# Shaping an antibody against rice early nodulin-like protein 1

An arginine on a β-strand, flanked by small hydrophobic side chains, marked the site in this study. The target was the phytocyanin domain of early nodulin-like protein 1 from Oryza sativa subsp. japonica, and the binder was an antibody Fv. All structures and binding effects described here were computed, not measured.

Target sequence: YVFYAGGRDGWVVDPAESFNYWAERNRFQVNDTIVFLHDDEVGGSVLQVTEGDFDTCSTGNPVQRLEDVAAGRSVFRFDRSGPFFFISGDEDRCQKGQKLYIIVMA

Starting design: VH: QVQLVQSGAEVKKPGASVKVSCKGSGYTFTGYFIHWVRQAPGQRLEWIGEILPLNDKTYYNQKFKGRVTLTVDISASTAYMELSSLRSEDTAVYYCARFNLEGPALGSLDVWGQGTLVTVSS VL: DVVMTQSPLSLPVTPGEPASISCRSSQSLSPSQIKYVLNWYLQKPGQSPQLLIYGASNRASGVPDRFSGSGSGTDFTLKISRVEAEDVGVYYCMQNGHFPWTFGQGTKVEIK

Predicted structure:
Amino acid sequence: YVFYAGGRDGWVVDPAESFNYWAERNRFQVNDTIVFLHDDEVGGSVLQVTEGDFDTCSTGNPVQRLEDVAAGRSVFRFDRSGPFFFISGDEDRCQKGQKLYIIVMA
Amino acid sequence: QVQLVQSGAEVKKPGASVKVSCKGSGYTFTGYFIHWVRQAPGQRLEWIGEILPLNDKTYYNQKFKGRVTLTVDISASTAYMELSSLRSEDTAVYYCARFNLEGPALGSLDVWGQGTLVTVSS
Amino acid sequence: DVVMTQSPLSLPVTPGEPASISCRSSQSLSPSQIKYVLNWYLQKPGQSPQLLIYGASNRASGVPDRFSGSGSGTDFTLKISRVEAEDVGVYYCMQNGHFPWTFGQGTKVEIK
Repeated sequence: YVFYAGGRDGWVVDPAESFNYWAERNRFQVNDTIVFLHDDEVGGSVLQVTEGDFDTCSTGNPVQRLEDVAAGRSVFRFDRSGPFFFISGDEDRCQKGQKLYIIVMA
Repeated sequence: QVQLVQSGAEVKKPGASVKVSCKGSGYTFTGYFIHWVRQAPGQRLEWIGEILPLNDKTYYNQKFKGRVTLTVDISASTAYMELSSLRSEDTAVYYCARFNLEGPALGSLDVWGQGTLVTVSS
Repeated sequence: DVVMTQSPLSLPVTPGEPASISCRSSQSLSPSQIKYVLNWYLQKPGQSPQLLIYGASNRASGVPDRFSGSGSGTDFTLKISRVEAEDVGVYYCMQNGHFPWTFGQGTKVEIK
């Protein structure tokens, strides 16, 4: 399945519903795809990070920077079960709630 | 099978509007952008814009902003492109296409409608 | 806007011989590996465009292995190792790495 991070509200700062609450209402499985629409963010990027860097919004040493499949949209395919942590590449936007962790089921 | 089926050819006068429909089937309609592309006679393909049915989010080529409106009807699995203030140079075949976000063909327009000829003549 | 420039614009070929089409972008499409931002489409006479190559080098489903794509950054190439009669039509490159999305002028391949 294809999921859009944040659902209808999109990948934004100060979401009406926290990304983690949105994630809890969805069930993610191996081979599912998550899409980040970030065209409202100048020079925007999405980082996969460790749990520690997720907690601190540390952008300096990511697991990877997600590549765009087109302008303003980054995708990630879950190739294993377990936790995944995503933050905005902008630390201030991350601290304002533009961050998401997902538990992927086997 | 994934299909996009468009409405039939239209003949319009300058200054009028046209609304072209694009019905999707064989996939989850709300999960994929629908793009609109046109081709004037003997010319290259030209991107008009896109819409995501999930939230009606639209992106327009600035060339058409102010004259084009993209909409969807989720209950009918149908996307629409309306072009206003038509001119003779808007005579073209208008295509809808689906943007693939997963699996093979990722990041491409993988399924196209059959095209809709719009003729603008006085 | 990113300008996509194809060469040649017209390509008459003898059946069984190779063909090569160049596509050049006015800006880099990827700072790293070839990604999903460069695609090739074939428009056969009287038909809608159909996806041929995605991500610069990956053949779409049902595309014969005589078609191959390559390139990165600003320079991309589509090759047909042995042209067949059903390969006639107009070939377009398209970029979706920079808004707005843009197509090349097209290369008309025809049998001479």

Binder residues carry HC or LC for the heavy or light chain, and residues without a prefix belong to the target. Numbering is sequential along each chain.

In the starting model, that arginine, R73, formed a salt bridge with HC E50 and lay against HC F33 and HC F99. The heavy chain also covered V2, Y4 and R8, while both chains met the loop from E67 to A71. Each round mutated the working design, the best one found up to that point.

## The V69 loop and the Y4 strand

Round 1 combined HC F99Y with LC V37Y. The phenylalanine had rested on V69, A70 and R73, while the valine only grazed V69. Benchmarked against the working design, the variant ranked lower for predicted binding. LC Y37 gained a hydrogen bond to the D68 backbone, but HC Y99 lost V69 and LC K35 lost its salt bridge to E67. Those losses may have outweighed the gain.

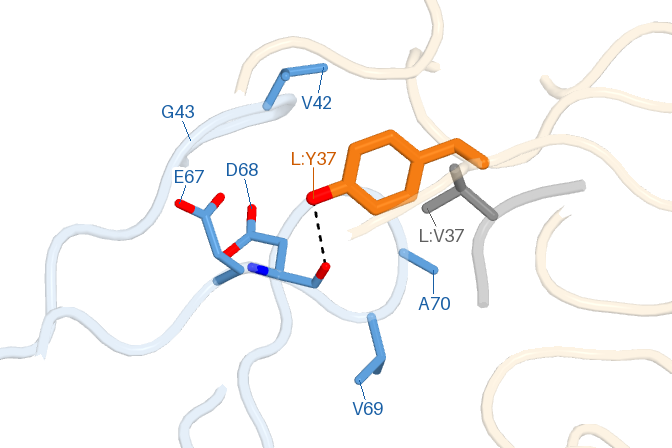
LC V37Y near target D68, V69 and A70, with the old side chain gray, the new one orange and target residues blue. Here and below, any dashes link polar atoms that lie close in one sampled model; only those that persist from model to model count as bonds in the text.

Round 2 paired LC N96I with LC H98Y. The asparagine had touched A70 and shared a backbone hydrogen bond with A71, which the histidine scarcely reached. The pair was evaluated for its effect on binding, and the prediction was favorable. LC I96 only brushed V69 and LC Y98 found no lasting partner, so the contacts did not explain the gain. Both mutations were carried forward.

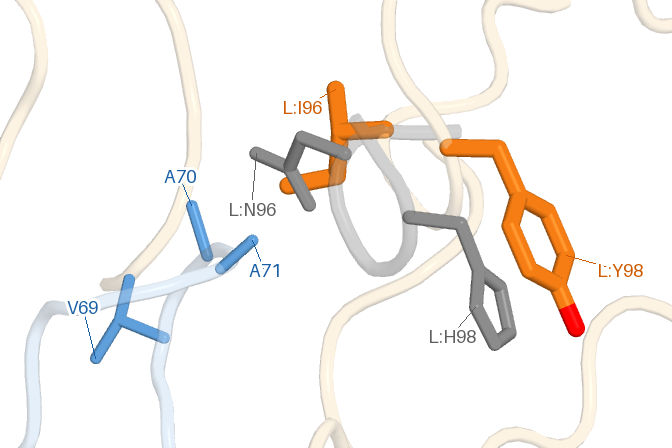
LC N96I and LC H98Y with target V69, A70 and A71.

Round 3 introduced HC G31N where glycine had offered only a backbone hydrogen bond to Y4. The modelled verdict was a probable improvement, and the mutation was kept. Asparagine preserved that bond, leaned on Y4 and hydrogen-bonded to the V2 backbone. Its amide probably helped by satisfying an exposed backbone group on the strand.

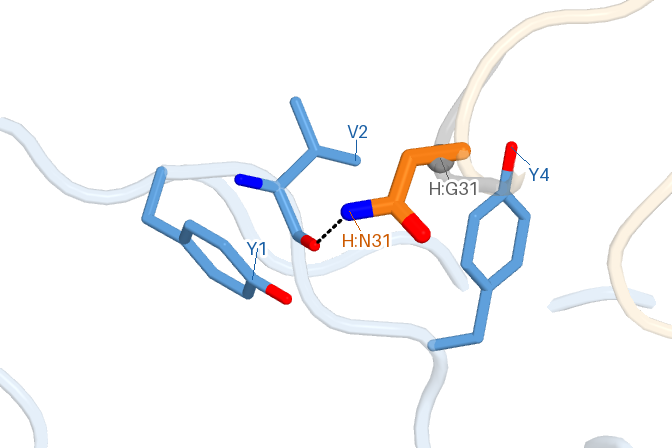
HC G31N beside target Y1, V2 and Y4.

Round 4 made HC N31D, LC Q33K and LC I34A. The asparagine had held V2 and Y4, the glutamine had paired backbones with D68, and the isoleucine had covered A70 and A71. Predicted binding fell far below that of the working design. HC D31 retained only the backbone bond to Y4, and neither light-chain position kept a steady contact. Both patches seemed to suffer, though no single mutation could be blamed.

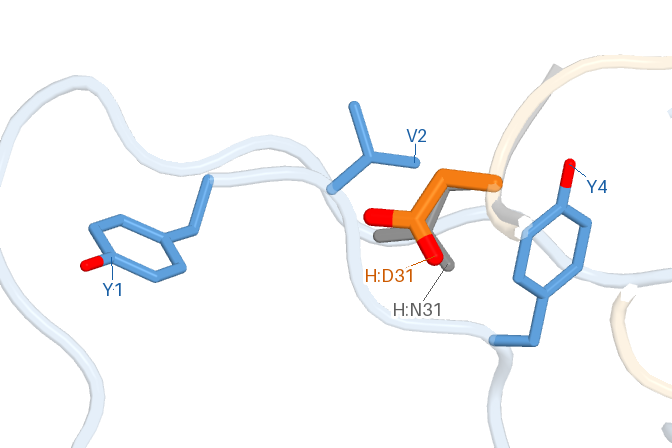
HC N31D beside target Y1, V2 and Y4.

Round 5 tried LC Q33Y, replacing the glutamine that lay against D68. The computed call on binding was neutral. Tyrosine kept the backbone bond to D68 and added packing and a hydrogen bond with R65. However, LC I34 left A70 and LC K35 stopped packing against E67, suggesting an even trade.

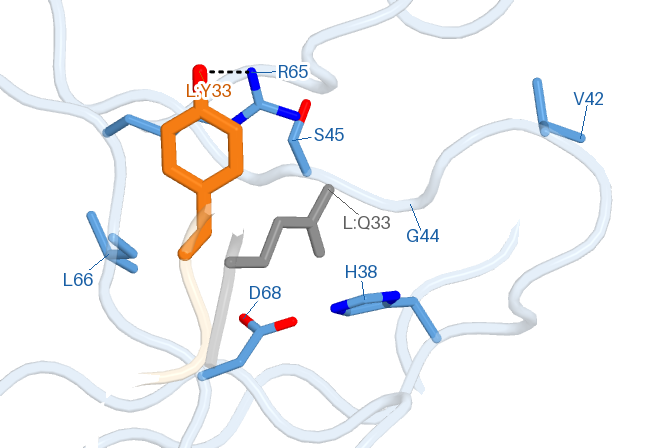
LC Q33Y with target R65, L66 and D68.

## Around A71 and D39

Round 6 combined HC K57R, LC I96N and LC F99H. The lysine had skimmed D39, the isoleucine had skimmed V69, and the phenylalanine had rested on A71. The prediction was a probable wash. HC R57 reached L37, LC N96 regained A70 and A71, and LC H99 hydrogen-bonded to E41. Loss of the backbone bond between LC Q33 and D68 may have helped cancel these gains.

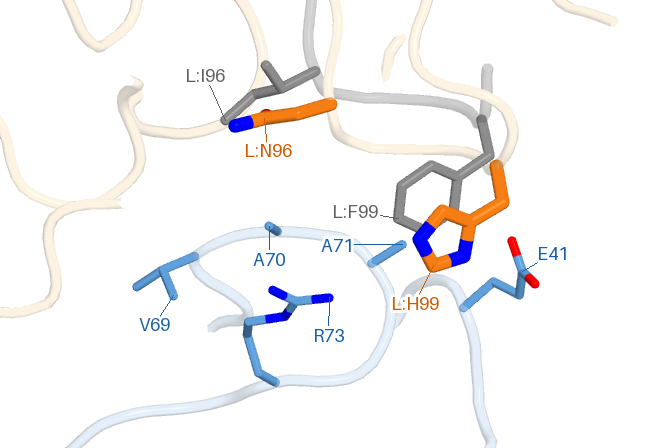
LC F99H and LC I96N with target E41, A70 and A71.

Round 7 tested HC T28V, at a glancing contact with Y1, and LC F99M, at the ring touching A71. The variant ranked level with the working design for predicted binding. Valine remained marginal, and methionine merely brushed R73. Neither original side chain appeared essential.

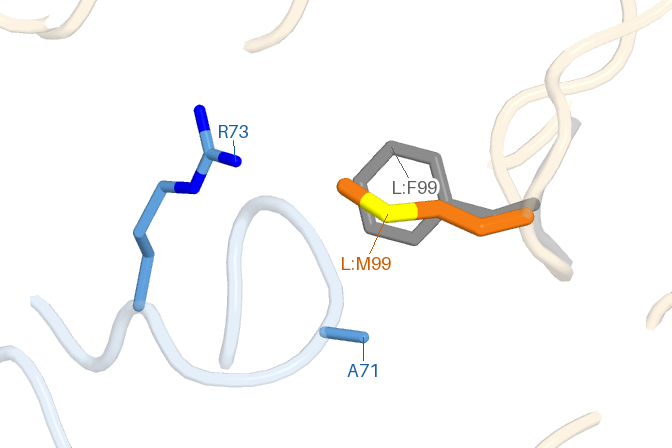
LC F99M near target A71 and R73.

Round 8 joined HC K57R and LC F99H with LC W101F. The old residues had lain near D39, on A71 and on A70, respectively. The modelled effect on binding was neutral. Arginine met L37 and formed a salt bridge with D39, while both new rings settled on A71. LC Q33 lost its hold on D68, possibly offsetting the new charge pair.

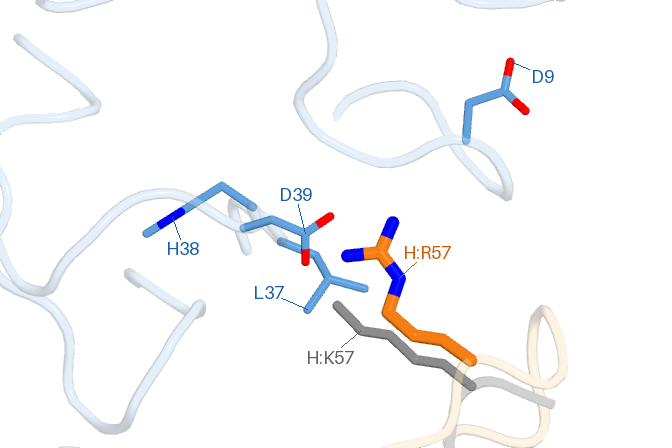
HC K57R with target L37, H38 and D39.

Round 9 isolated LC F99H, again replacing the phenylalanine on A71. It too was computed as a probable wash. Histidine made only a faint contact with R73, suggesting that packing against A71 from this position was dispensable.

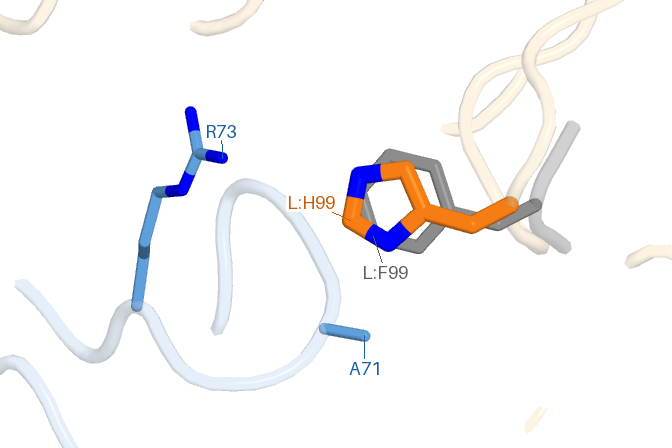
LC F99H near target A71 and R73.

Round 10 isolated LC W101F, whose tryptophan had covered A70. Compared with the working design, it ranked lower for predicted binding. The smaller ring moved to A71, and HC F99 lost V69. In this background, tryptophan may have supported the packing of both chains around the loop.

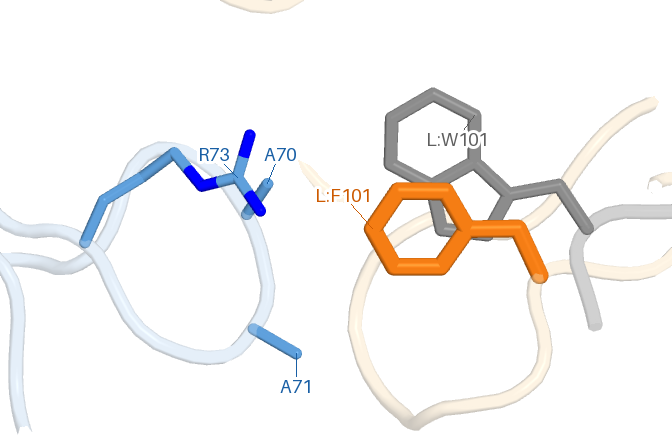
LC W101F with target A70, A71 and R73.

Round 11 grouped HC K57R, LC I96N and LC W101F, changing light contacts with D39 and V69 and a firmer one with A70. The computed call was unfavorable. Arginine met L37 and the H38 backbone, asparagine recovered A70 and A71, and phenylalanine again sat on A71. These additions apparently could not make up for the missing tryptophan.

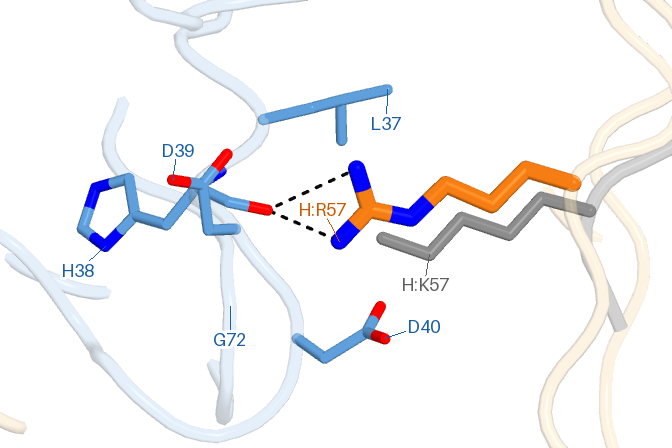
HC K57R beside target L37, H38 and D39.

## The hydrophobic surface from Y4 to V75

Round 12 made HC L54W. Leucine had nestled against Y4 and R8, with a backbone hydrogen bond to the latter. The model indicated a probable impairment. Tryptophan kept that bond and Y4 but packed against G7 instead of R8, and neighboring HC N55 lost its bond to the R8 backbone. The bulky ring may have displaced the loop.

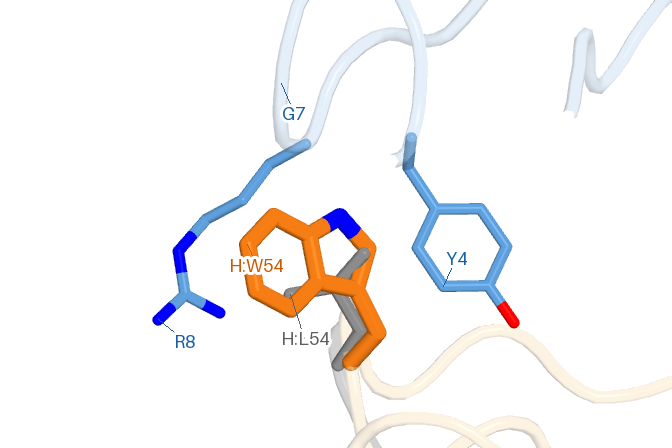
HC L54W with target Y4, G7 and R8.

Round 13 tried HC L106Y, where leucine had bridged V69 and V75. The variant ranked below the working design for predicted binding. Tyrosine reached only V69, so a branched aliphatic side chain probably fitted the two valines better than a flat ring.

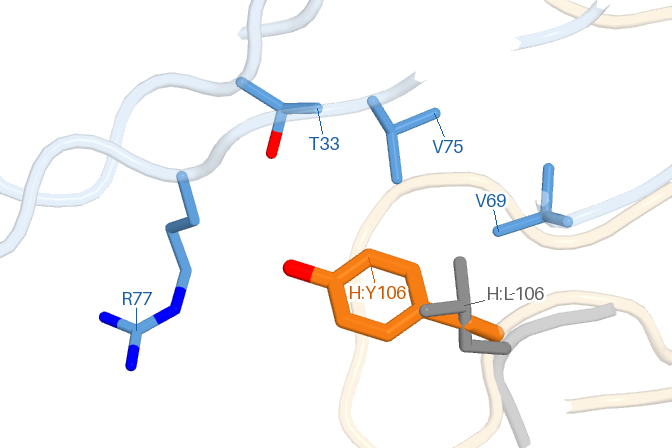
HC L106Y near target V69 and V75.

Round 14 introduced HC F99D in place of the ring on V69 and A70. The predicted effect on binding was strongly unfavorable. No reliable bound arrangement emerged. A likely cause was the cost of stripping water from a carboxylate to set it against nonpolar side chains.

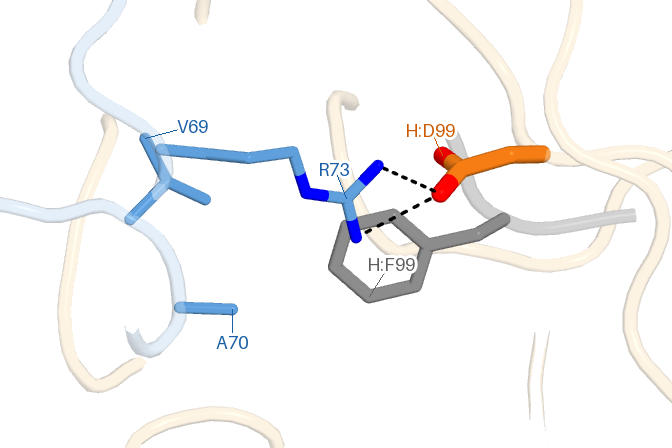
HC F99D with target V69, A70 and R73.

## A70, A71 and the R73 strand

Round 15 paired LC I96N with LC F99H, replacing residues that had grazed V69 and rested on A71. The computation pointed to a probable wash. Asparagine restored the A70 contact and A71 backbone bond, and histidine stayed on A71. Meanwhile LC Q33 released D68 and LC I34 released A70, which plausibly evened the balance.

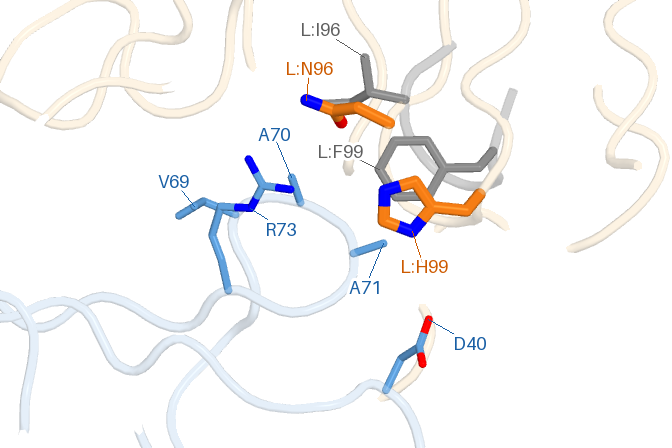
LC F99H and LC I96N near target V69, A70 and A71.

Round 16 made HC F33K at the ring lying against L37 and R73. Benchmarked against the working design, it ranked far lower for predicted binding. The antibody could not be placed with confidence. Lysine removed an aromatic surface and probably brought a repelling positive charge close to R73.

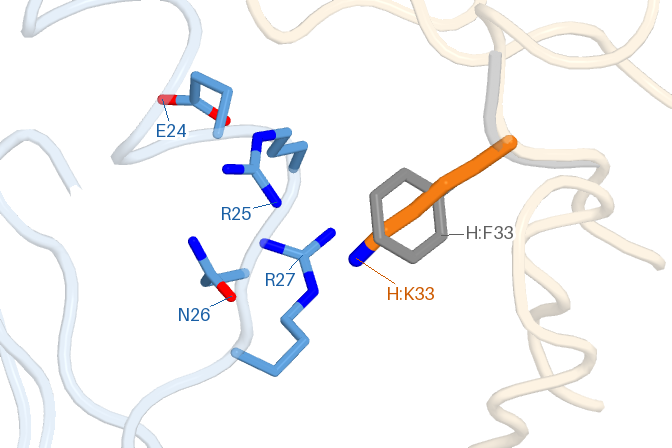
HC F33K, with the old binder laid onto the new pose and target E24, R25, N26 and R27 drawn.

Round 17 combined LC I96N, LC F99H and LC W101F. The old residues had brushed V69, touched A71 and covered A70, respectively. The computed call was slightly favorable, and all three entered the working design. LC N96 packed against A70 and bonded to the A71 backbone, while both rings met A71. Since LC W101F had ranked lower alone and the other two together had been neutral, the small gain seemed to depend on the combination.

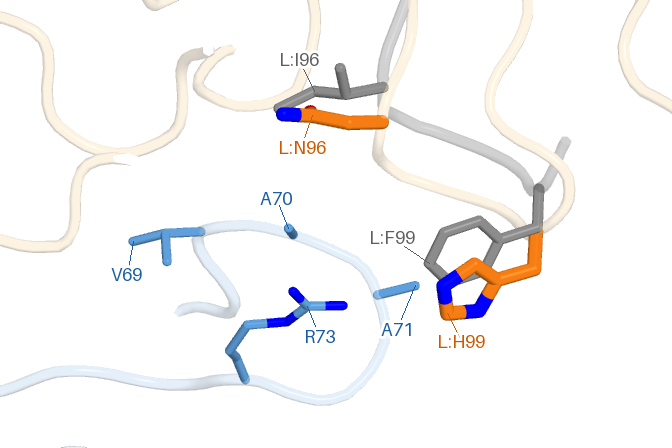
LC F99H and LC I96N with target A70, A71 and R73.

## The R8 and E67 loops

Round 18 tested HC N55E. Asparagine had lain against R8 and hydrogen-bonded to its backbone. The prediction was a probable impairment. Glutamate kept those contacts and added G7, but formed no salt bridge with R8. HC L54 lost Y4 and its bond to R8, and HC N31 lost its bond to V2, so the longer, charged side chain may have unsettled the patch.

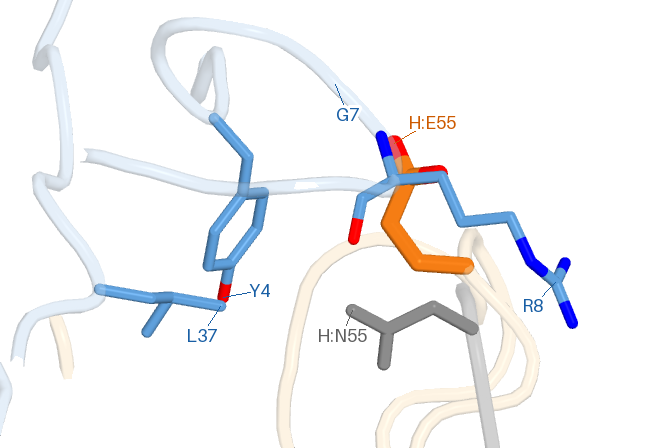
HC N55E with target Y4, G7 and R8.

Round 19 made LC Y36H, where tyrosine had touched E67 and V69. The variant ranked about equal for predicted binding and was not adopted. Histidine held no steady contact. Either the tyrosine contributed little, or new heavy-chain packing against Y4, L37 and R73 compensated.

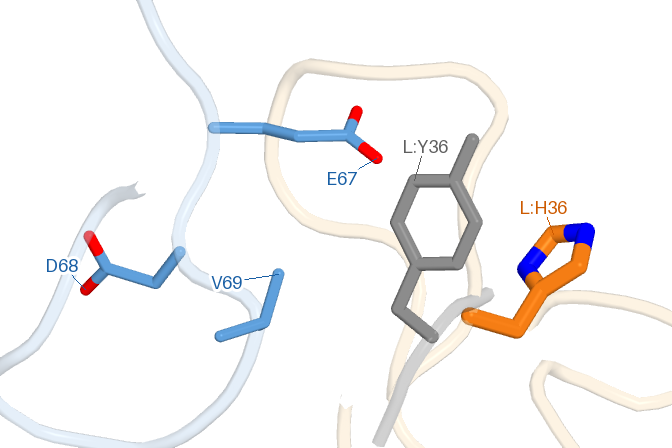
LC Y36H near target E67, D68 and V69.

## The whole interface

The best design came from round 17 and carried HC G31N, LC H98Y, LC F99H and LC W101F, with LC N96 restored. It ranked far above the start for predicted binding, and its modelled interface was moderately confident.

Final design: VH: QVQLVQSGAEVKKPGASVKVSCKGSGYTFTNYFIHWVRQAPGQRLEWIGEILPLNDKTYYNQKFKGRVTLTVDISASTAYMELSSLRSEDTAVYYCARFNLEGPALGSLDVWGQGTLVTVSS VL: DVVMTQSPLSLPVTPGEPASISCRSSQSLSPSQIKYVLNWYLQKPGQSPQLLIYGASNRASGVPDRFSGSGSGTDFTLKISRVEAEDVGVYYCMQNGYHPFTFGQGTKVEIK

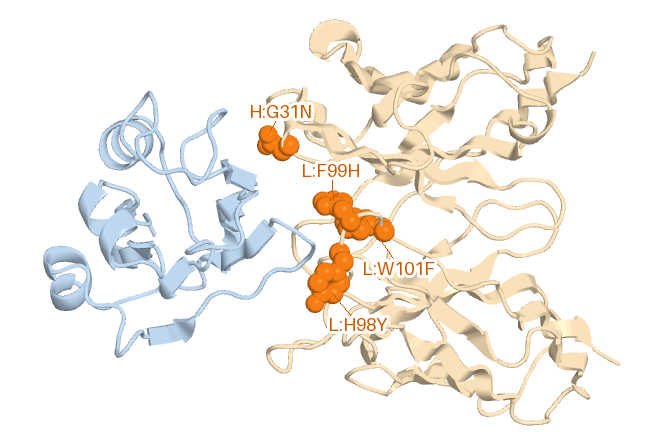
The final complex, with the target pale blue, the binder pale orange and side chains that differ from the start as orange spheres.

The predictions favored a nonpolar center: phenylalanine at HC 33 against L37 and R73, phenylalanine at HC 99 on V69 and A70, and leucine at HC 106 across V69 and V75. HC E50 supplied the countercharge to R73, although it was never varied. Around V2, Y4 and R8, they favored leucine at HC 54 and asparagines at HC 31 and HC 55, whose short, neutral amides bonded to the target's backbone.

Near A70 and A71, they slightly preferred LC N96, LC H99 and LC F101 as a set, and the smaller ring at LC 101 was tolerated only alongside LC H99. LC Y98 stayed, but its own contribution was never isolated.

Above all, the predictions argued against charge at HC 33 or HC 99. They also disfavored larger rings at HC 54 and HC 106, and glutamate at HC 55. Extra polar contacts to D39, E41 or R65 brought no predicted gain in variants that gave up contacts elsewhere.